# Nanobody substitutions against thiamine-phosphate kinase

The target is thiamine-phosphate kinase from Methylobacterium indicum.

Target sequence: EAAALASCPLLGGDTVRASGPMLLGITALGEVPSGTMVRRGGARVGDRLLVSGSIGDAALGLKLRQKPAAAWGDALSYPVRAALVDRYLHPRARLPLAPHLRAHARAAMDVSDGLVGDLAKMMRAADLSAEIEIDPIPLSDAARAALAVEPGLLDVALTGGDDYEILCAVDPAAVPALQAAAERAGVPLTEIGTVTEGGAPPVLRDAKGEIRHFRSGSFSHF

Starting nanobody, numbered sequentially along the chain: QVQLQESGGGLVQAGGSLRLSCAASGNISNILNTGWYRQAPGKERELVAGILSEGKTHYADSVKGRFTISRDNAKNTVYLQMNSLKPEDTAVYYCAVTKESRGGGYGLDVYWGQGTQVTVSS

Co-folded model of the target and the binder:
Amino acid sequence: EAAALASCPLLGGDTVRASGPMLLGITALGEVPSGTMVRRGGARVGDRLLVSGSIGDAALGLKLRQKPAAAWGDALSYPVRAALVDRYLHPRARLPLAPHLRAHARAAMDVSDGLVGDLAKMMRAADLSAEIEIDPIPLSDAARAALAVEPGLLDVALTGGDDYEILCAVDPAAVPALQAAAERAGVPLTEIGTVTEGGAPPVLRDAKGEIRHFRSGSFSHF
Amino acid sequence: QVQLQESGGGLVQAGGSLRLSCAASGNISNILNTGWYRQAPGKERELVAGILSEGKTHYADSVKGRFTISRDNAKNTVYLQMNSLKPEDTAVYYCAVTKESRGGGYGLDVYWGQGTQVTVSS
């Protein structure tokens, strides 16, 4: 819509069309204070990394459409399979978080190309790295049902695309206020790690503290 | 902690049968799935068969009709009956238990056995 574009693109300009999700998030809302929404690169060492909602449903749903004969798919009830496919077909924008991210986050971006890949993009934009704990990463009940049958699907869940959740970096002092606001807005926001020094790719650790390596599409050399 | 003890592997001629056992001990509450997985040299691990907490079974297409998974709740043991074995069934077979962990978040704990070799000769 022209009014929404004029409101956001004029403040974020062509950047929204080239890089930012402002038109998307317009958020059908169409209103964002200038300079606050599209920054990927504001993270600082010691910031906490948080992600909204749940990760991986869309990627698992796509897998079910691509490989309908997979044994793990047969283990899932029809409602569970349908829920995963629905997340792939109908992304859910996290618009209620926007004002709270503006108030409290140093950096934010959509998770669209997979959590691992998009985390790497956010850190690279700040010339930093991160330490992520895999166990706190939020998964839906449907995704958990799939992983209960096929634990290797964790790789798909964390590297696959189309989640459209929000990844953000937040000063540790602001985390309680942001999480409280997210809870009131009905959108869970989960702490998954910490921003660290250095330009190396982010490190993801399992519950035993061991580093887990993930293969993603255009960055399969991780 | 869940500890898994696999047994029943070995060498068998094509067309033969083996029965694998996976005995679970330790904190075995809240199990969601017990499964058998296999890995042949140079290949990725694949799901062979599993049984959900409510008793529903599931199988890879490659083993349907030949393999049967079952559970003995009194012994906390899951069995994989493998009939009409083929050389392509040769692999290390692993038992794994997935259980719900406390605390929300991602919330799954996966425990693996050490594996048992199955070799099917032609």

Every structure here is computed rather than measured, as is every judgment of whether a change raises, lowers or preserves binding.

## 1. G to Y at position 105, L to V at position 108

Both substitutions are in the binder's CDR3. G105 only grazes the target's D135, P136, I137, L139 and R144, while L108 rests against R144 and L147. Owing to the pair, the complex is predicted to weaken, so the starting design stays.

Y105 reaches the target's P138 and T190, but the shorter V108 keeps only L147. The binder's K56 also loses its hydrogen bond to the D74 backbone and its packing on A75. These losses may outweigh what the tyrosine adds, though neither substitution can be blamed separately.

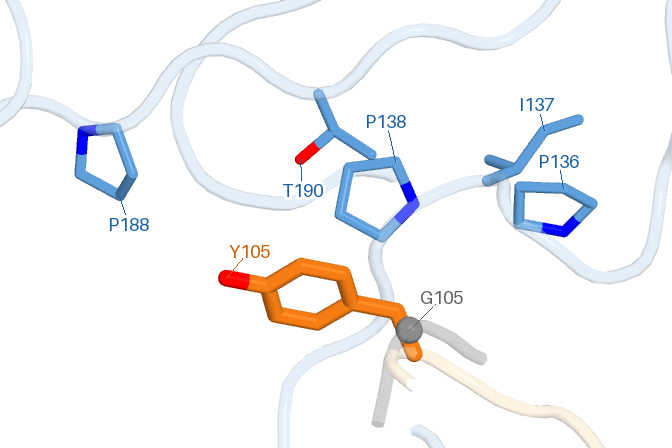
G to Y at position 105 near target P136, I137, P138, P188 and T190, with the old side chain gray, the new one orange and target residues blue. Dashes in these pictures mark polar contacts in a single prediction; some don't hold up in repeat predictions, and the text doesn't count them.

## 2. L to W at position 32, L to K at position 108

L32, in CDR1, sits against the target's A148, and L108 against R144 and L147. If both substitutions are made, the binder is expected to bind far worse, and they are dropped.

The variant has no reliable pose from which to read contacts. Tryptophan may be too bulky beside A148, and lysine would bring a positive charge next to R144. Either could be responsible.

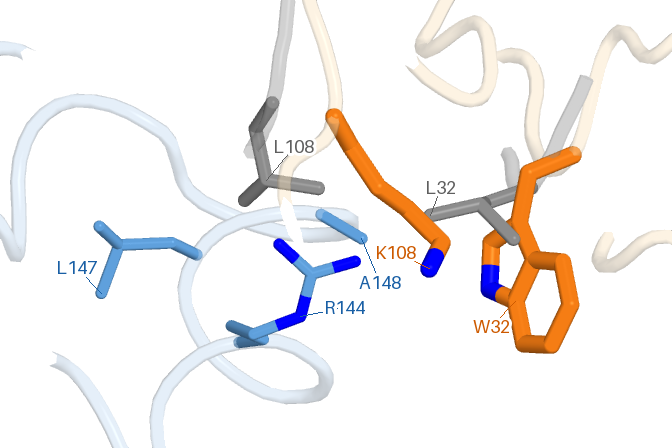
L to K at position 108 and L to W at position 32, laid onto the earlier design's pose, with target R144, L147 and A148.

## 3. Y to G at position 59

Y59, in CDR2, makes only glancing contact with the target's A71. Should glycine be adopted, the target is predicted to be held more tightly, making this the best design so far.

G59 just brushes A71 and D74, and the binder's K56 stops packing on A75. The contacts don't explain the gain. Glycine allows backbone angles that other residues disfavor, so it may let this part of CDR2 settle differently.

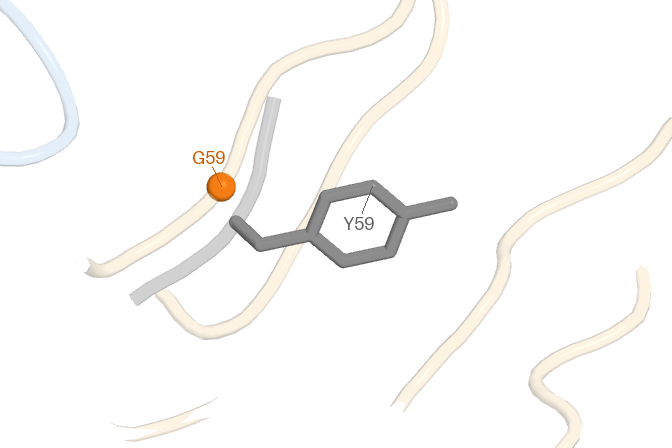
Y to G at position 59, with no target residue close enough to draw.

## 4. E to D at position 100

E100, in CDR3, forms a salt bridge with the target's R144. Modeling suggests that the binder gains affinity with aspartate here, so D100 is carried forward alongside G59.

The salt bridge survives, and the backbone of the binder's G107 picks up a hydrogen bond to R144. Aspartate offers the same charge on a side chain one carbon shorter, which may hold the arginine where the CDR3 backbone can also reach it.

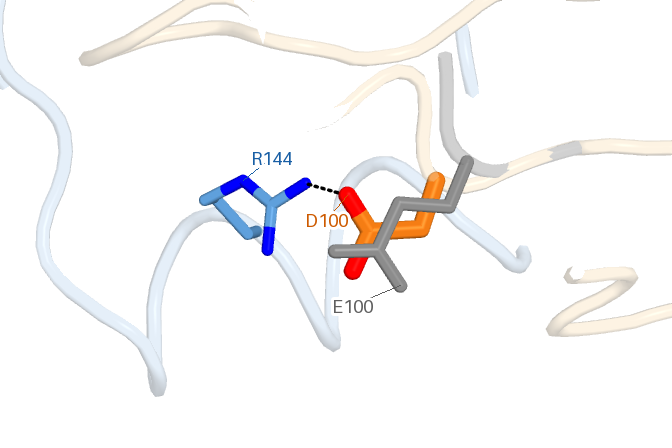
E to D at position 100, with target R144.

## 5. L to N at position 32

The binder's L32 covers the target's A148. The predicted verdict on the asparagine variant is a severely impaired binder, and leucine stays.

No trustworthy pose emerges. Asparagine is close to leucine in size but polar, and an alanine methyl group offers its amide no hydrogen bond. Together with the tryptophan in variant 2, this suggests that the spot suits a medium-sized hydrophobic residue.

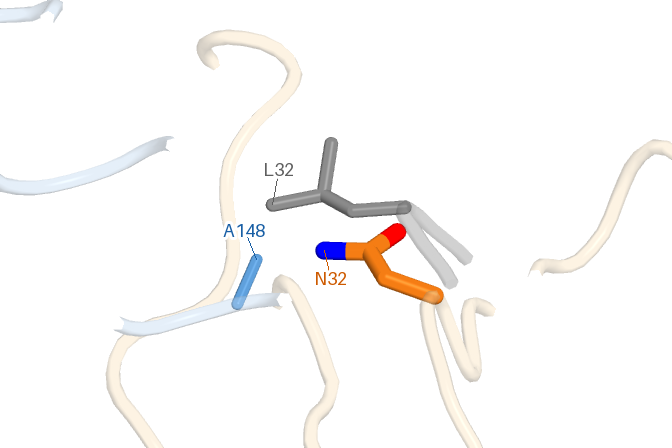
L to N at position 32, with target A148.

## 6. D to W at position 100

The binder's D100 pairs with the charge of the target's R144. With tryptophan in its place, the modeled complex weakens sharply, so D100 is kept.

W100 lies against R144 but cannot form the salt bridge. The binder also loses the backbone hydrogen bonds from Y106 to I137 and from G107 to R144. A large ring probably disturbs the fit of CDR3 around the arginine, and packing does not appear to replace a polar partner.

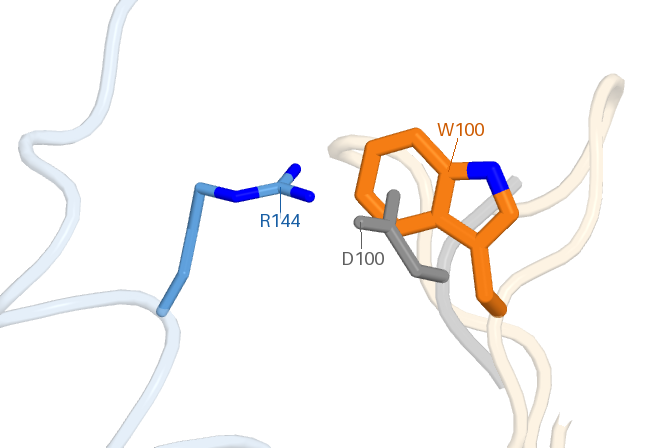
D to W at position 100, with target R144.

## 7. L to V at position 52, L to W at position 108

L52, in CDR2, lightly touches the target's A75 and V149, while L108 packs against R144 and L147. If these substitutions are made together, predicted binding is much worse, and neither is kept.

The complex cannot be modeled with confidence. Tryptophan may crowd the helix carrying R144 and L147, although valine could also contribute. Smaller, charged and larger replacements for L108 have now all fared worse, but always with a second substitution.

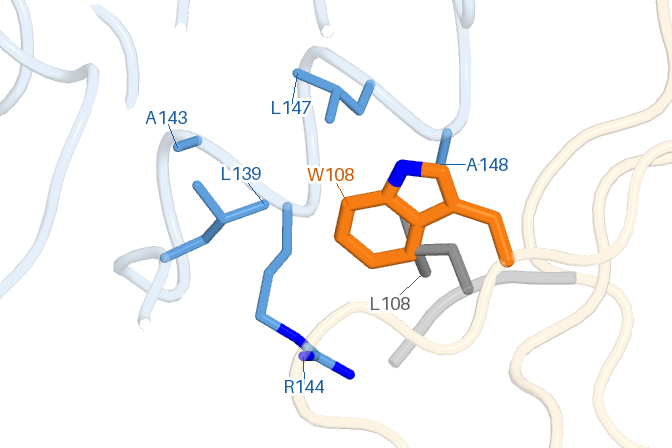
L to W at position 108, with target L139, A143, R144, L147 and A148.

## 8. L to F at position 52, G to Y at position 104

The binder's L52 skims the target's A75 and V149, and G104 in CDR3 skims D135. Should both aromatic residues be adopted, the target is expected to be held more weakly. The best design so far is unchanged.

F52 packs against V149, while Y104 still hardly meets D135. The binder's framework residue D61 ends up near the target's D74, putting like charges together. That repulsion or lost flexibility at 104 might offset the new packing, but the contacts give no clear answer.

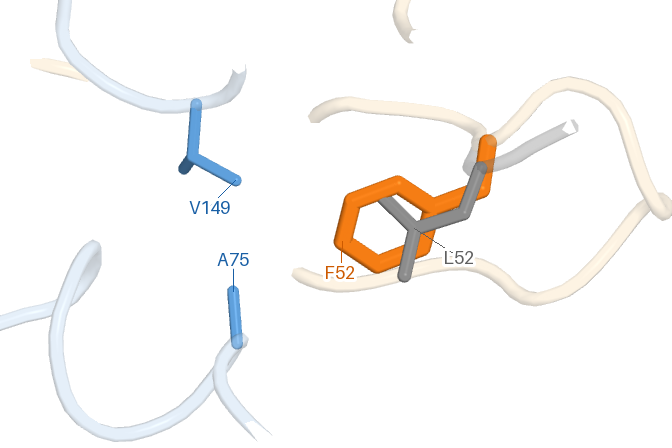
L to F at position 52, with target A75 and V149.

## 9. H to F at position 58, T to V at position 98

H58, in CDR2, rests on the target's A75 and V149. T98, in CDR3, packs against A148 and hydrogen bonds to its backbone. Modeling suggests that the binder loses affinity with this pair, which is set aside.

F58 keeps the histidine's packing partners, and V98 stays on A148 without the hydrogen bond. Elsewhere on the binder, K56 regains A75, N33 leaves V149, and D61 approaches the target's D74. Both substitutions remove polar groups, and this variant alone cannot show which matters.

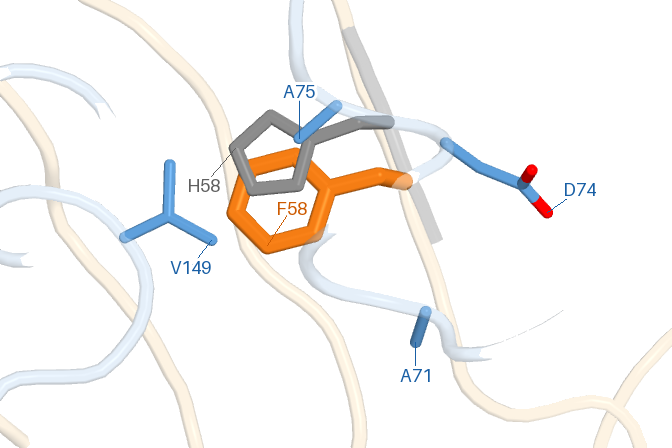
H to F at position 58, with target A71, D74, A75 and V149.

## 10. T to V at position 98, D to S at position 100

The binder's T98 packs on and hydrogen bonds to the target's A148, and D100 forms the salt bridge with R144. The computed verdict is an improved binder, and V98 and S100 join G59 in the best design so far.

V98 keeps the packing on A148, S100 hydrogen bonds to R144, and the binder's Y106 gains contact with I134. Meanwhile N33 and H58 leave V149, L108 leaves R144, and D61 sits near the target's D74.

A small polar residue therefore seems sufficient at 100, even without a charge, and valine plausibly suits the nonpolar A148. Neither substitution can take the credit alone.

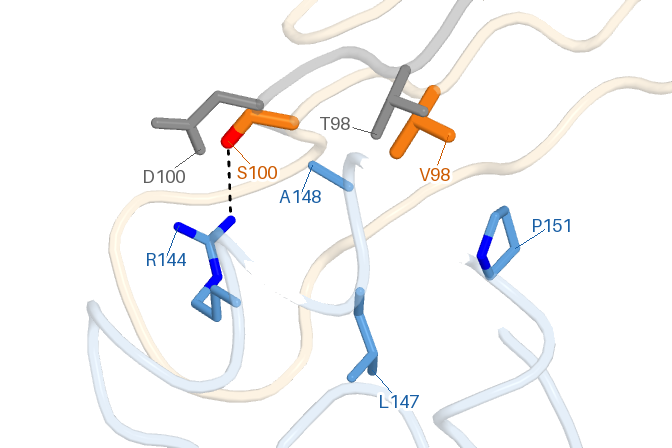
T to V at position 98 and D to S at position 100, with target R144, L147, A148 and P151.

## 11. I to T at position 28, H to Y at position 58

I28, in CDR1, has no consistent contact with the target, and H58 now rests only on A75. Owing to these substitutions, the complex is predicted to weaken greatly, so both are discarded.

T28 also stays clear of the target. Y58 adds V149, and the binder's K56 packs on and hydrogen bonds to A75. However, S100 and the G107 backbone lose their hydrogen bonds to R144, and W112 comes off P151. The gains around CDR2 may come at the expense of CDR3.

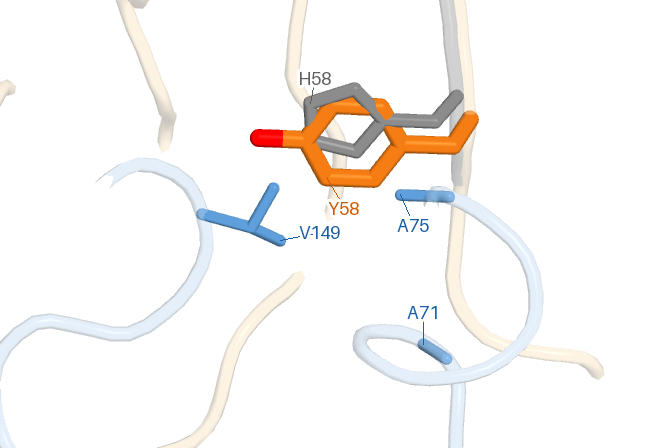
H to Y at position 58, with target A71, A75 and V149.

## 12. G to F at position 59, G to P at position 104

The binder's G59 grazes the target's A71, and G104 grazes D135. If both glycines are replaced, the binder is expected to bind worse, so they stay.

F59 adds no real packing, and P104 has no steady contact. The binder's K56, H58 and K64 gain interactions with A75, V149 and D74, respectively. In CDR3, S100 and the G105 backbone lose hydrogen bonds to R144, and Y106 leaves I134. Proline may restrict the loop, but phenylalanine could also contribute.

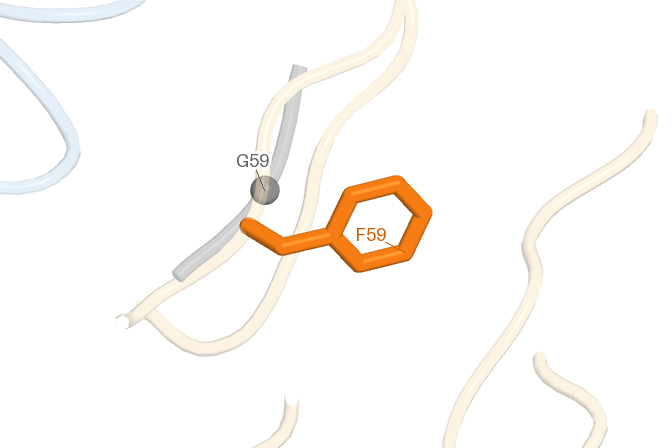
G to F at position 59, with no target residue close enough to draw.

## 13. H to F at position 58

The binder's H58 lies against the target's A75. Should phenylalanine be adopted on its own, the predicted hold on the target is far weaker, and histidine stays.

F58 packs on A75 and V149, while the binder's K56 gains packing on A75 and hydrogen bonds to the D74 and A75 backbone. As in variant 11, S100 loses R144 and W112 loses P151. A larger ring at 58 may seat the binder less favorably, which would also fit variant 9. More local contact does not guarantee a better interface.

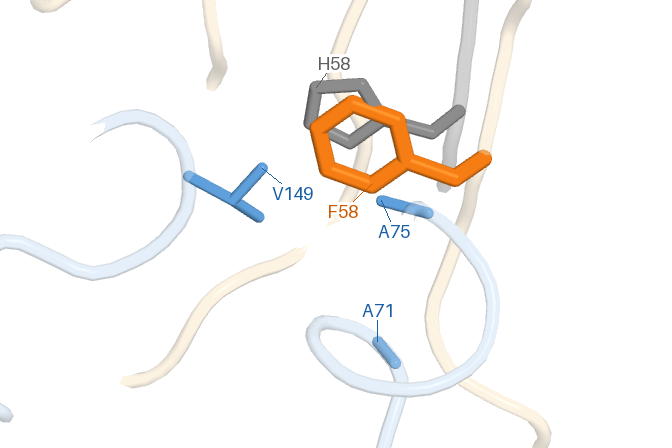
H to F at position 58, with target A71, A75 and V149.

## 14. L to N at position 52, G to E at position 105

The binder's L52 brushes the target's A75 and V149, and the G105 backbone hydrogen bonds to R144. Modeling suggests a large loss of affinity with this pair, and it is not carried forward.

The binder shifts on the target. N52 has no steady contact, while E105 lies against D135 and D206 and hydrogen bonds to the A207 backbone. The binder's Y37, H58 and Y106 find new contacts, but L32 loses A148, S100 loses R144, and Y106 loses its backbone bond to I137. A glutamate beside aspartates is a plausible cause, though N52 cannot be excluded.

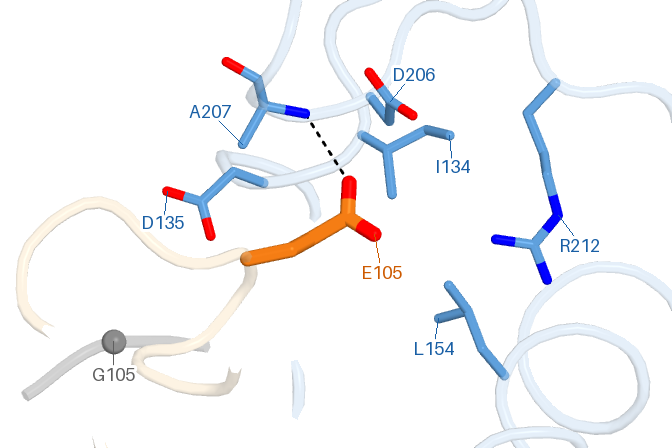
G to E at position 105, with the old binder laid onto the new pose, near target I134, D135, L154, D206, A207 and R212.

## 15. G to I at position 59

The binder's G59 makes only marginal contact with the target's A71. For the isoleucine variant, the prediction is an impaired binder, so glycine is retained.

I59 hardly touches A71 either. The binder's H58 regains V149, but S100 loses R144 and Y106 loses I134, as in variant 12. Designs with tyrosine, phenylalanine or isoleucine here all trail their glycine counterparts, which suggests an indirect effect through backbone shape.

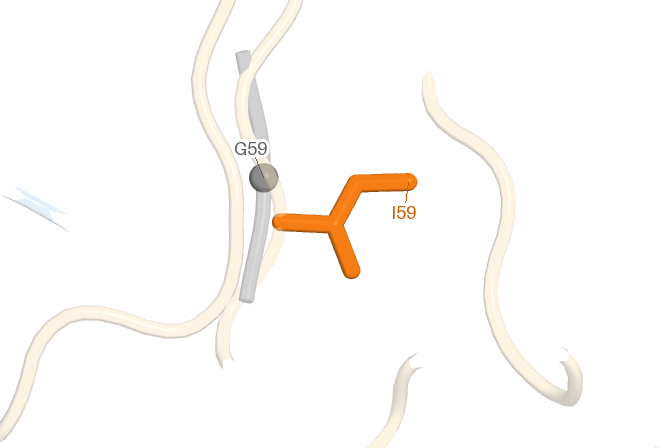
G to I at position 59, with no target residue close enough to draw.

## The best design

Variant 10 is the overall best, with a confidently modeled interface and much better predicted binding than the start. It carries Y to G at position 59, T to V at position 98, and E to S at position 100 by way of D.

Final sequence: QVQLQESGGGLVQAGGSLRLSCAASGNISNILNTGWYRQAPGKERELVAGILSEGKTHGADSVKGRFTISRDNAKNTVYLQMNSLKPEDTAVYYCAVVKSSRGGGYGLDVYWGQGTQVTVSS

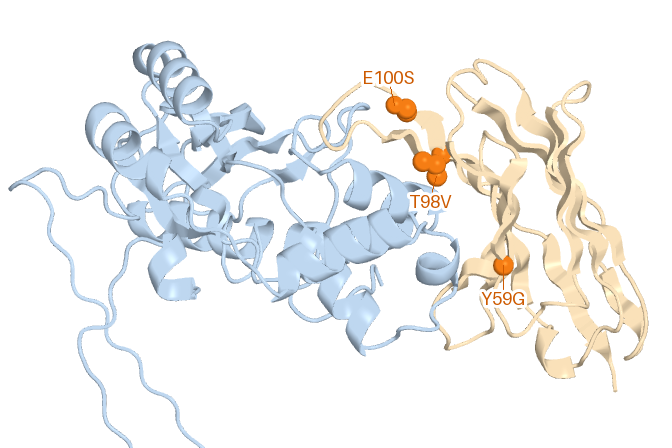
The whole final complex, with the target pale blue, the binder pale orange and the side chains that differ from the start as orange spheres.

## What this target wants

The predictions favor a CDR3 fitted closely around the target's R144 and its loop from I134 to L139. On the binder, S100 and the backbones of R102, G105, Y106 and G107 hydrogen bond to R144, and R102 forms a salt bridge with D135. The aromatic Y106 packs against I134, D135, L139, L147 and L154, while its backbone bonds to D135 and I137. Position 100 does best with a small polar side chain.

The neighboring target surface appears to suit hydrophobic partners. The binder's L32 and V98 cover A148, L108 meets L147, Y37, V110 and W112 surround P151, and L47 rests on A71 and W72. N33 and Y37 add hydrogen bonds to the backbone of A148 and V149.

The predictions also favor histidine at binder position 58 and glycine at 59, and disfavor asparagine at 32, tryptophan at 100 and larger rings at 58. Keeping L52, G104, G105 and L108 looks prudent, although they were changed only in pairs. Above all, the models argue against gaining peripheral contacts at the cost of the hydrogen bonds around the target's R144.